Refining a minibinder against a DUF2267 protein

Our target is a DUF2267 domain-containing protein from Palleronia.

Here is the target sequence: MSDLGLSMIDDTVNETNNWLNTLGQDLGLNHQHAYHTLRAGLHTVRDRLTVDEASALGAQLPHLVRGIYYENWRPADTPVTTRSTSQYCEELGAHLVDAHDPDPEAAARAIFRLLKGKLGSGIMQKIRESLPKDVAEDLYDTA

And here is the starting binder: MSEEELKREARRLMPVVFRQLVEMVKSDDPEIRKAGKEEIIKLFKEYPELEEEFVRMVEEDKKQ

Here is the predicted structure of the unmutated complex.
């Protein structure tokens, strides 16, 4: 791969560092575990959104974070049916199996806190409305 | 992760994003096609230099 988008690379690395620092400070994680947690959390949210909602969220992300978010996305298989908070946390937690990885419920809340802090209220309200009722009340609203 | 590790991730993920956008534009679902086209337009408006790389990737995909 050539050095395409050198300004994009520099800009998005700076923005992504800010996101990882915020998440890592919130959960007590180093950057590597924060990156892993960010990926898992974003994929879990992404897969519970319609294509329109997921695309709207993606458009608000720094480009590296957007790349993480889009990796392995299969829009035709979305939205994934999630019926409960415990199912949501179980699916997120399937990716958080290292001894240093955070508790899935704490991770889910931290991801919602991160998004609320970085993104506009309009998109965040749309995301809240798309979440299963229990997830919105138990995780999003308490974030 | 160091600055250099994040730059490496950014370079790794750019082709992944491009391939995802190509798959969306080729989708049988009109909502997926629309979302892919809108994202491509926004991306090239902000970073016009990426259009050449995107076209190159599309041409590679036609060989498959």
């Amino acid at each position: 791969m050539s050095d395409l988008g050198l300004s994009m690379i520099d800009d998005t690395v700076n923005e992504t560092n800010n996101w990882l620092n915020t998440l890592g400070q919130d959960l007590g994680l180093n950057h590597q575990h924060a990156y892993h947690t960010l990926r898992a959390g974003l994929h879990t949210v992404r897969d519970r959104l319609t294509v329109d909602e997921a695309s709207a969220l993606g458009a608000q992300l720094p480009h590296l974070v957007r790349g993480i978010y889009y990796e392995n996305w299969r829009p035709a298989d979305t939205p994934v049916t999630t019926r409960s908070t415990s199912q949501y946390c179980e699916e997120l937690g399937a990716h958080l199996v290292d001894a240093h990885d955070p508790d899935p419920e704490a991770a889910a809340r931290a991801i919602f806190r991160l998004l609320k802090g970085k993104l506009g209220s309009g998109i965040m309200q749309k995301i809240r409305e798309s979440l299963p009722k229990d997830v919105a009340e138990d995780l999003y609203d308490t974030a | 992760m160091s600055e250099e590790e994040l730059k490496r991730e950014a370079r790794r993920l750019m082709p992944v994003v491009f391939r995802q956008l190509v798959e969306m534009v080729k989708s049988d679902d009109p909502e997926i096609r629309k979302a892919g086209k809108e994202e491509i337009i926004k991306l090239f408006k902000e970073y016009p230099e990426l259009e050449e790389e995107f076209v190159r990737m599309v041409e590679e995909d036609k060989k498959q």

All the structures and binding effects we discuss are computed predictions, and none is a measurement.

We begin in the binder's first helix with Lys7Ile and Val17Ile. Lys7 lies against the target's Ile9 and Val13 and forms a salt bridge with its Asp10, while Val17 touches the target's Tyr70. Assessed together, the changes give a binder predicted to perform like the starting design, which remains our template, the best design so far. Ile7 keeps only Ile9, and Ile17 adds the target's Gly67, so a loss and a gain may cancel.

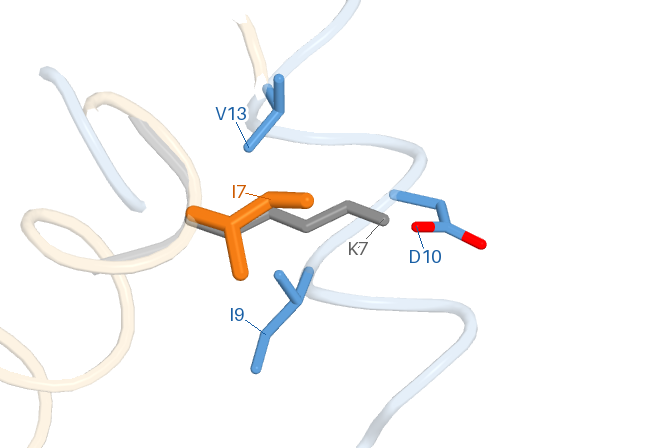
Lys7Ile beside target Ile9, Asp10 and Val13, with the old side chain gray, the new one orange and target residues blue. Here and below, any dashes link polar atoms that lie close in one sampled model; the text follows the consensus of the predictions, so the two can differ.

Next come Glu9Gln and Leu13Ile. Glu9 hydrogen-bonds to the target's Tyr35, and Leu13 rests on its Gly67, Ile68 and Glu71. In the calculation, the pair appears to compromise binding, so we keep the template. Gln9 preserves the hydrogen bond, while Ile13 trades Ile68 for Leu64. A side chain that branches near the backbone may fit less well here, though we cannot separate the two changes.

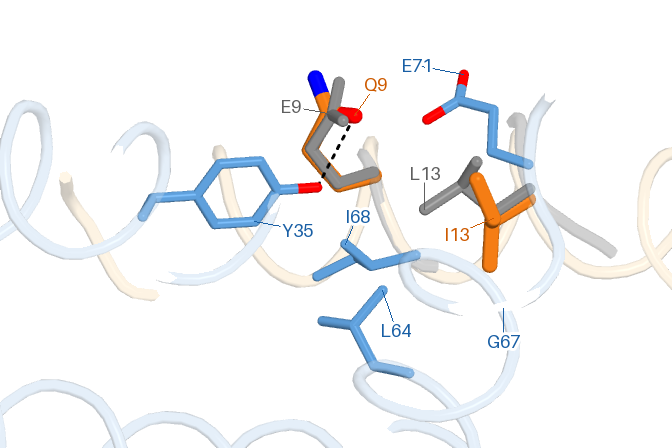
Leu13Ile and Glu9Gln with target Tyr35, Leu64, Gly67, Ile68 and Glu71.

Now we combine Glu9Met with Val17Ile, again replacing the binder's partners for target Tyr35 and Tyr70. This variant's predicted affinity decreases, and we set it aside. Met9 touches Tyr35 and Leu64 without the hydrogen bond, and Ile17 reaches Arg66, Gly67 and Tyr70. Extra nonpolar contact evidently need not help, but the cause of the decline is unclear.

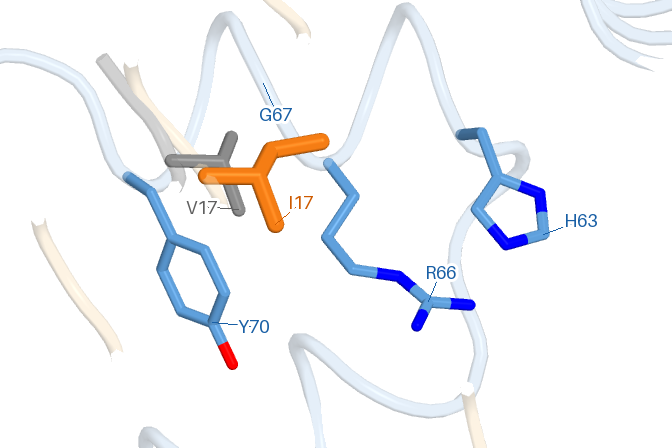
Val17Ile among target His63, Arg66, Gly67 and Tyr70.

Consider Arg12Lys and Tyr47His. Arg12 pairs with the target's Glu71 while sitting near its similarly charged Arg39. Tyr47, in a binder loop, covers the target's Met8 and His63. Introduced into this binder, the pair is neutral for predicted binding, and the template stands. Lys12 makes no lasting contact, shedding an attraction and a repulsion together. His47 gives up packing for a hydrogen bond to His63, perhaps a fair exchange.

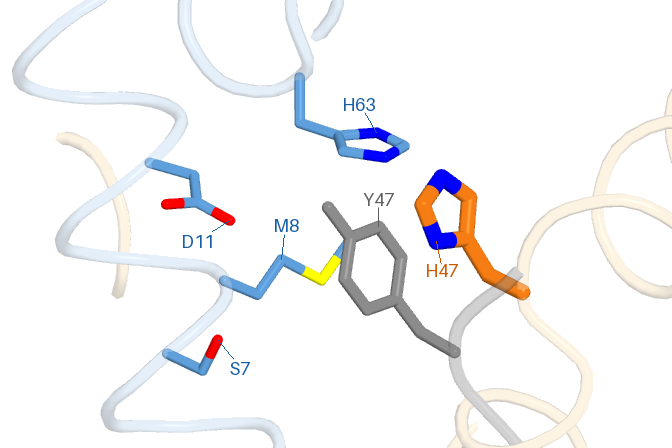
Tyr47His near target Ser7, Met8, Asp11 and His63.

Our next step is Lys7Arg with Leu13Lys. Recall that Lys7 pairs with target Asp10, and Leu13 lies across target Gly67, Ile68 and Glu71. Introduce these and what you get is an improvement in predicted binding, so both enter the template. Arg7 keeps the lysine's contacts. Lys13 keeps the leucine's, adds Leu64 and takes over the Glu71 salt bridge from the binder's Arg12, despite nearing the target's Arg39. Lysine plausibly suits this spot because its carbon chain packs while its tip pairs with an acid, although Arg7 may share the credit.

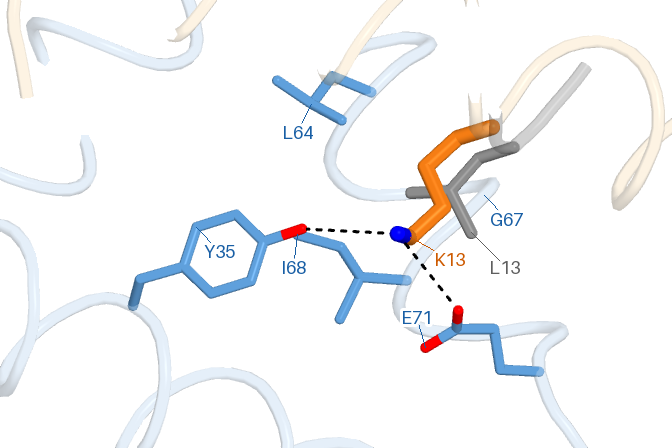
Leu13Lys with target Tyr35, Leu64, Gly67, Ile68 and Glu71.

Now take Met1Leu, Glu9Arg, Ile32Leu and Glu39Leu. On the target, Met1 touches His31, Gln32 and Tyr35; Glu9 touches Tyr35 and Leu64; Ile32 meets Val51, Pro75 and Ala76; and Glu39 meets Ala59 and pairs with Arg66. Predicted affinity after these changes stands far below that of the template, and we discard them. The variant has no reliable placement on the target, so we cannot tell which change does the damage.

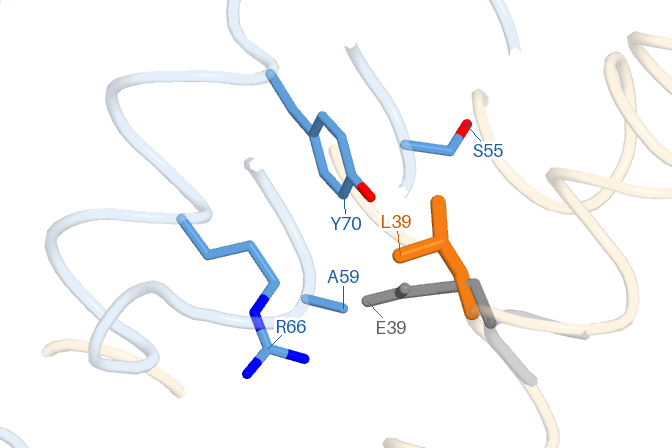
Glu39Leu, overlaid on the earlier design's pose, with target Ser55, Ala59, Arg66 and Tyr70.

In the binder's second helix we try Lys34Arg, where the lysine has no persistent target contact. On assessment, the binder is predicted to perform like the template, so lysine stays. Arg34 does form a salt bridge with the target's Asp52. Exposed charge pairs compete with water, which may explain why this one adds so little.

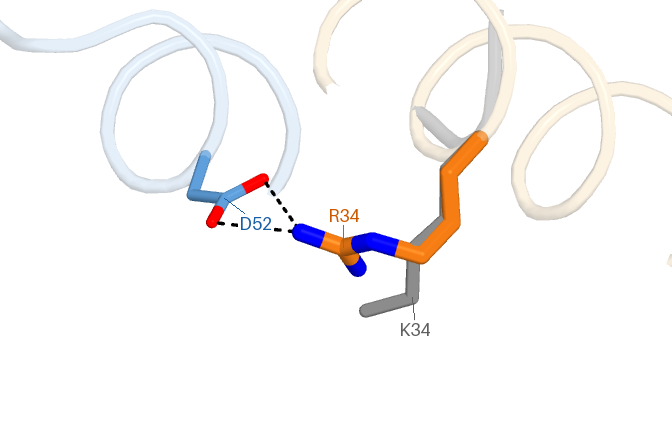
Lys34Arg beside target Asp52.

Staying in that helix, we make Glu39Gln, replacing the acid that touches target Ala59 and pairs with Arg66. By the calculation, this appears to boost binding, and Gln39 joins the template. It leaves those partners to lie against the target's Ser55 and hydrogen-bond to its backbone. Here a single change earns the credit. An amide can donate a hydrogen bond and costs less to take out of water than a charged acid, which may outweigh the lost salt bridge.

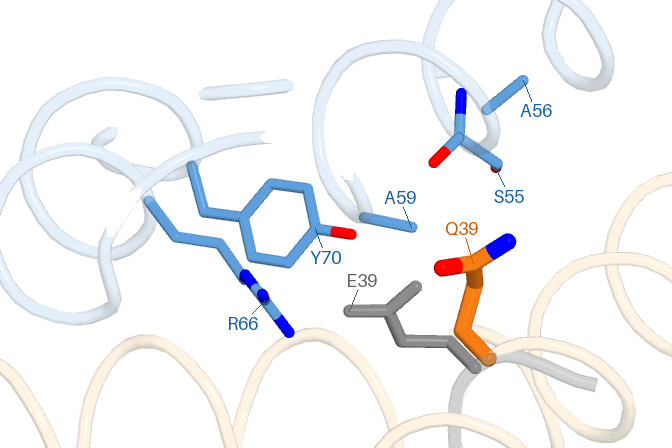
Glu39Gln among target Ser55, Ala56, Ala59, Arg66 and Tyr70.

We return to Glu9Met, this time alone, with Glu9 touching target Leu64 and hydrogen-bonding to Tyr35. The variant's predicted affinity is maintained, and we keep the template. Met9 packs against both residues without the hydrogen bond. That bond therefore seems dispensable in this background, and its loss is an uncertain explanation for the earlier decline alongside Val17Ile.

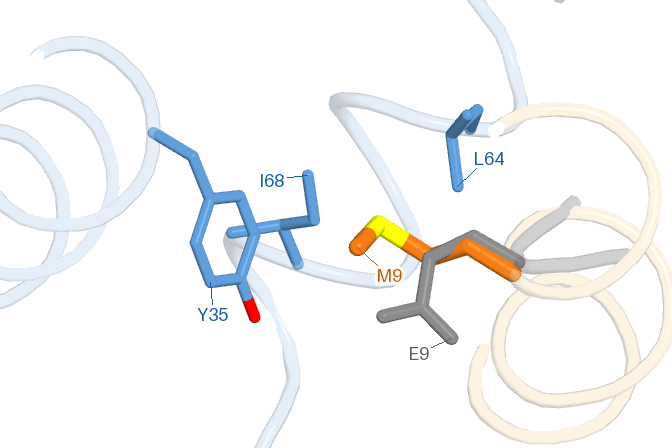
Glu9Met with target Tyr35, Leu64 and Ile68.

Next are Leu6Tyr and Arg7Phe. Leu6 touches the target's Val13 and Asn17, and Arg7 spans its Ile9, Asp10 and Val13. Introduced into this binder, they are a severe setback for predicted binding and are dropped. No dependable binding geometry emerges. Two neighboring rings may be too bulky here; losing the Asp10 salt bridge seems an incomplete explanation, since the variant with Ile7 tolerated that.

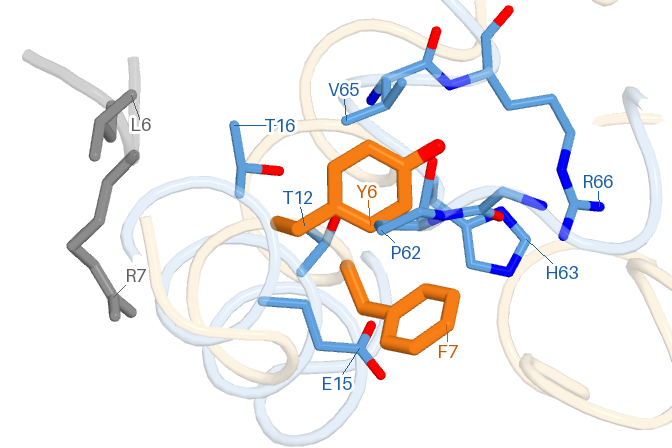
Leu6Tyr and Arg7Phe, overlaid on the earlier design's pose, with target residues including Thr12, Thr16, His63 and Arg66.

Now come Met24Val and Glu49Asp. Met24 rests on the target's Trp73, and Glu49, in the binder's third helix, touches the target's Gly5. Introduce them and what you get is a steep decline in predicted binding, so the template stays. We have no trustworthy complex to inspect. Both replacements are shorter and less favorable in helices, so either reach or folding could suffer.

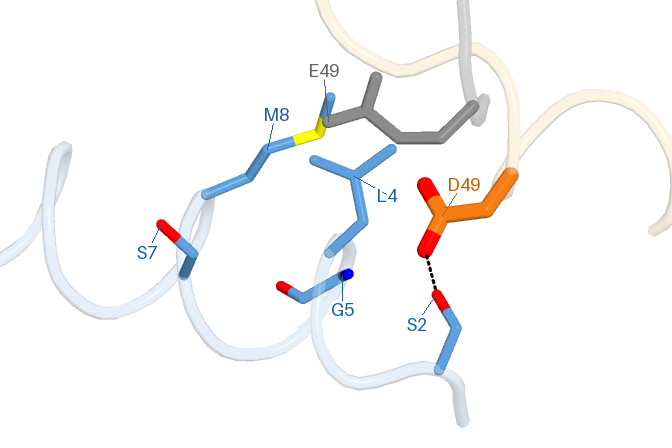
Glu49Asp near target Ser2, Leu4, Gly5, Ser7 and Met8.

We turn to Met14Thr and Glu51Lys. Met14 lies against the target's Met8 and His63, while Glu51 has no stable target contact. Predicted affinity after this step stands above that of the template, and we carry both forward. Thr14 touches the target's Leu4 and His63 and hydrogen-bonds to the histidine, and the binder's Gln20 regains a hydrogen bond to the backbone of target Trp73. A compact polar residue plausibly suits His63. Lys51 stays off the interface, but its charge could still contribute.

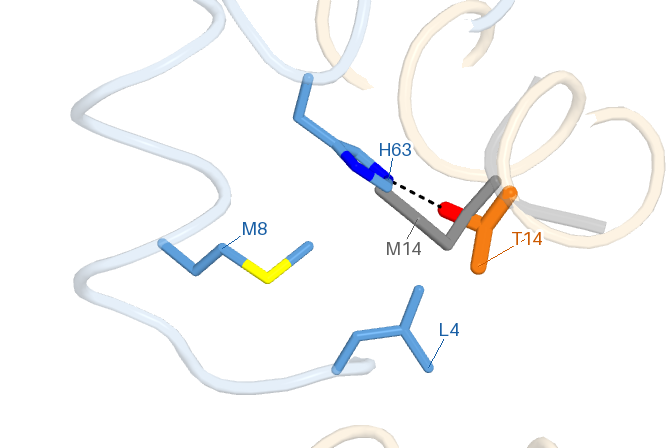
Met14Thr with target Leu4, Met8 and His63.

At the same patch we try Thr14Ser and Tyr47Leu. Both original residues touch target His63, with Thr14 also on Leu4 and Tyr47 on Met8. Once assessed, this binder is predicted to underperform the template badly, and we leave it behind. Its position on the target is unresolved. Removing a methyl group and a ring together may leave the patch poorly covered.

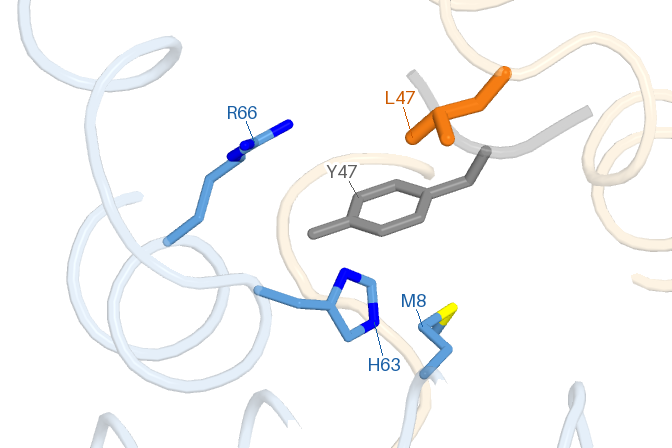
Tyr47Leu, overlaid on the earlier design's pose, with target Met8, His63 and Arg66.

Next we combine Phe18Leu, Glu31Lys, Lys34Arg and Lys62Arg. Glu31 just grazes the target's Val51, and the other three make no lasting target contact. In the calculation, the set appears to boost binding, so all four enter the template. Arg34 pairs with target Asp52, Lys31 brushes Val51 and Asp52, and Leu18 and Arg62 remain out of contact. Because Lys34Arg alone was neutral, reversing a negative charge near Asp52 is an attractive explanation, but we have not isolated it.

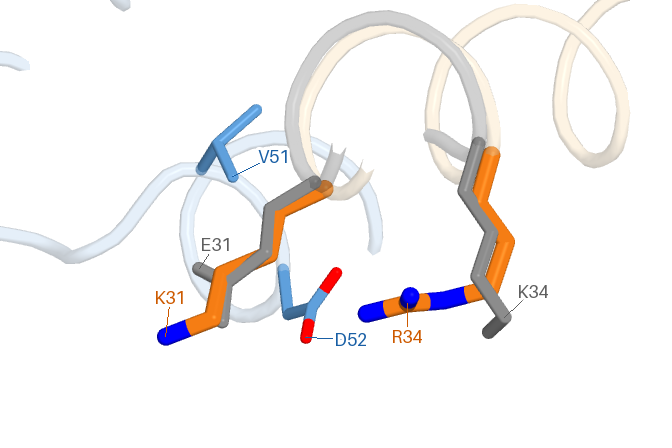
Glu31Lys and Lys34Arg beside target Val51 and Asp52.

Now consider Thr14Asn and Leu21Met. Thr14 touches target Leu4 and hydrogen-bonds to His63, and Leu21 leans on target Tyr70. This variant's predicted affinity is maintained, so the template is unchanged. Asn14 keeps Leu4 and the hydrogen bond, and Met21 keeps Tyr70, though the binder's Gln20 loses its bond to Trp73. Similar chemistry seems to do a similar job at both positions.

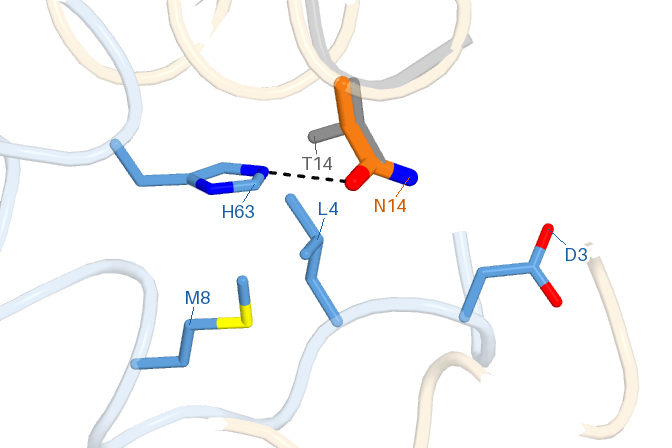
Thr14Asn with target Asp3, Leu4, Met8 and His63.

We move to Met1Gln, Ala10Tyr, Gln20Leu and Tyr47Thr. On the target, Met1 holds His31 and Tyr35, Ala10 sits against Ile9 and Leu64, Gln20 meets Tyr70 and Trp73, and Tyr47 covers Met8 and His63. Introduced together, these are a large setback for predicted binding, and none is kept. Gln1 only skims the target's Asn17, Leu20 loses the Trp73 hydrogen bond, and Thr47 bonds to His63 but abandons Met8. Tyr10 adds Met8 and Thr12, yet its bulk may displace the helix, since the binder's Thr14 also loses its hydrogen bond.

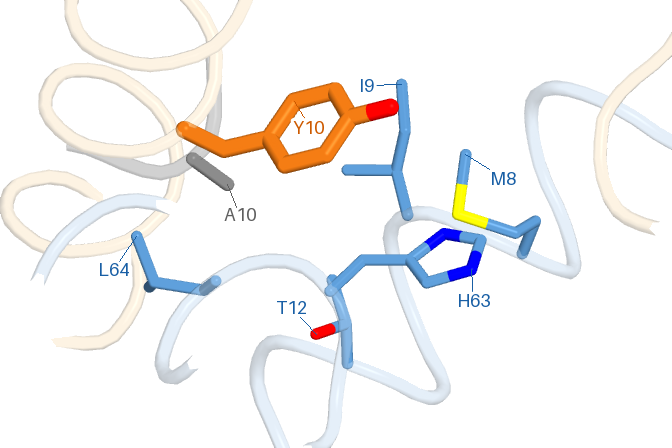
Ala10Tyr among target Met8, Ile9, Thr12, His63 and Leu64.

Then there is Leu50Glu, at a third-helix leucine that packs against the target's Met8. Introduce it and what you get is a decline in predicted binding, so leucine stays. Glu50 hardly reaches Met8. A charged group is probably a poor substitute for nonpolar cover over a methionine.

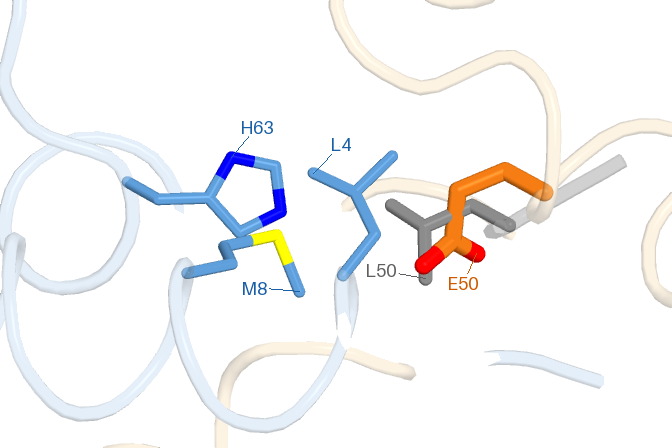
Leu50Glu with target Leu4, Met8 and His63.

Take Ala10Glu, Met24Arg, Ala35Arg and Lys42Tyr. Ala10 meets target Ile9 and Leu64, and Met24 meets Trp73. Ala35 lightly brushes target Val51, Asp52 and Ser55, as Lys42 does Ala59. Predicted affinity after these changes stands far below that of the template, which we retain. No credible complex is found. Charges at nonpolar contacts and large residues in place of alanines are both plausible causes.

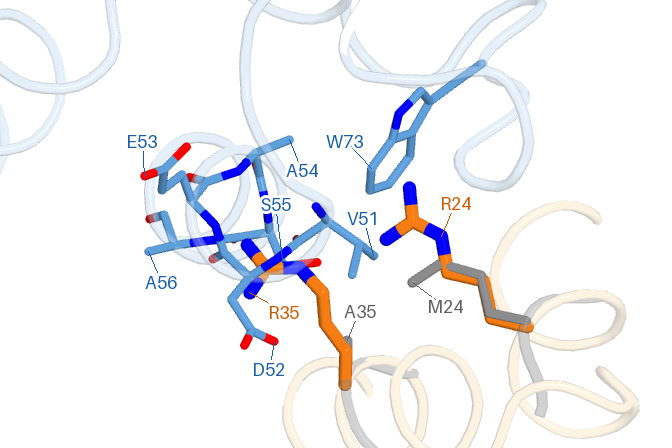
Ala35Arg and Met24Arg, overlaid on the earlier design's pose, with target residues including Val51, Asp52, Ser55 and Trp73.

Our best design overall thus carries Lys7Arg, Leu13Lys, Met14Thr, Phe18Leu, Glu31Lys, Lys34Arg, Glu39Gln, Glu51Lys and Lys62Arg. It is predicted to bind far better than the starting design, and its modelled interface is a confident one.

Here is its sequence: MSEEELRREARRKTPVVLRQLVEMVKSDDPKIRRAGKEQIIKLFKEYPELKEEFVRMVEEDRKQ

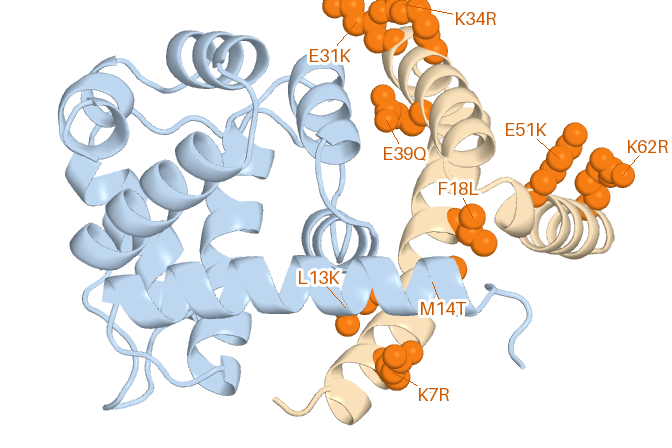
The whole final complex, with the target pale blue, the binder pale orange and side chains that differ from the start as orange spheres.

So what does this target want? The predictions favor a first helix that mixes packing with well-placed polar groups. That means Arg7 by the target's Asp10, a small Ala10 against its Ile9 and Leu64, and Lys13 reaching its Glu71. Binder position 14 suits threonine or asparagine bonding to target His63, while the binder's Val17, Gln20, Leu21 and Met24 cover target Tyr70 and Trp73. Binder position 9 accepts glutamate or methionine against target Tyr35.

Beyond that helix, the predictions favor the binder's Ile32 on target Val51 and Pro75, positive charge near target Asp52, and the binder's Tyr47 and Leu50 over target Met8. The clearest lessons, from single changes, are to prefer glutamine to glutamate at binder position 39 and to avoid an acid at 50. More tentatively, since these changes came in groups, the predictions argue against rings at binder positions 6 and 7, larger residues at 10, a shortened or charged side chain at 24, and losing the ring at 47.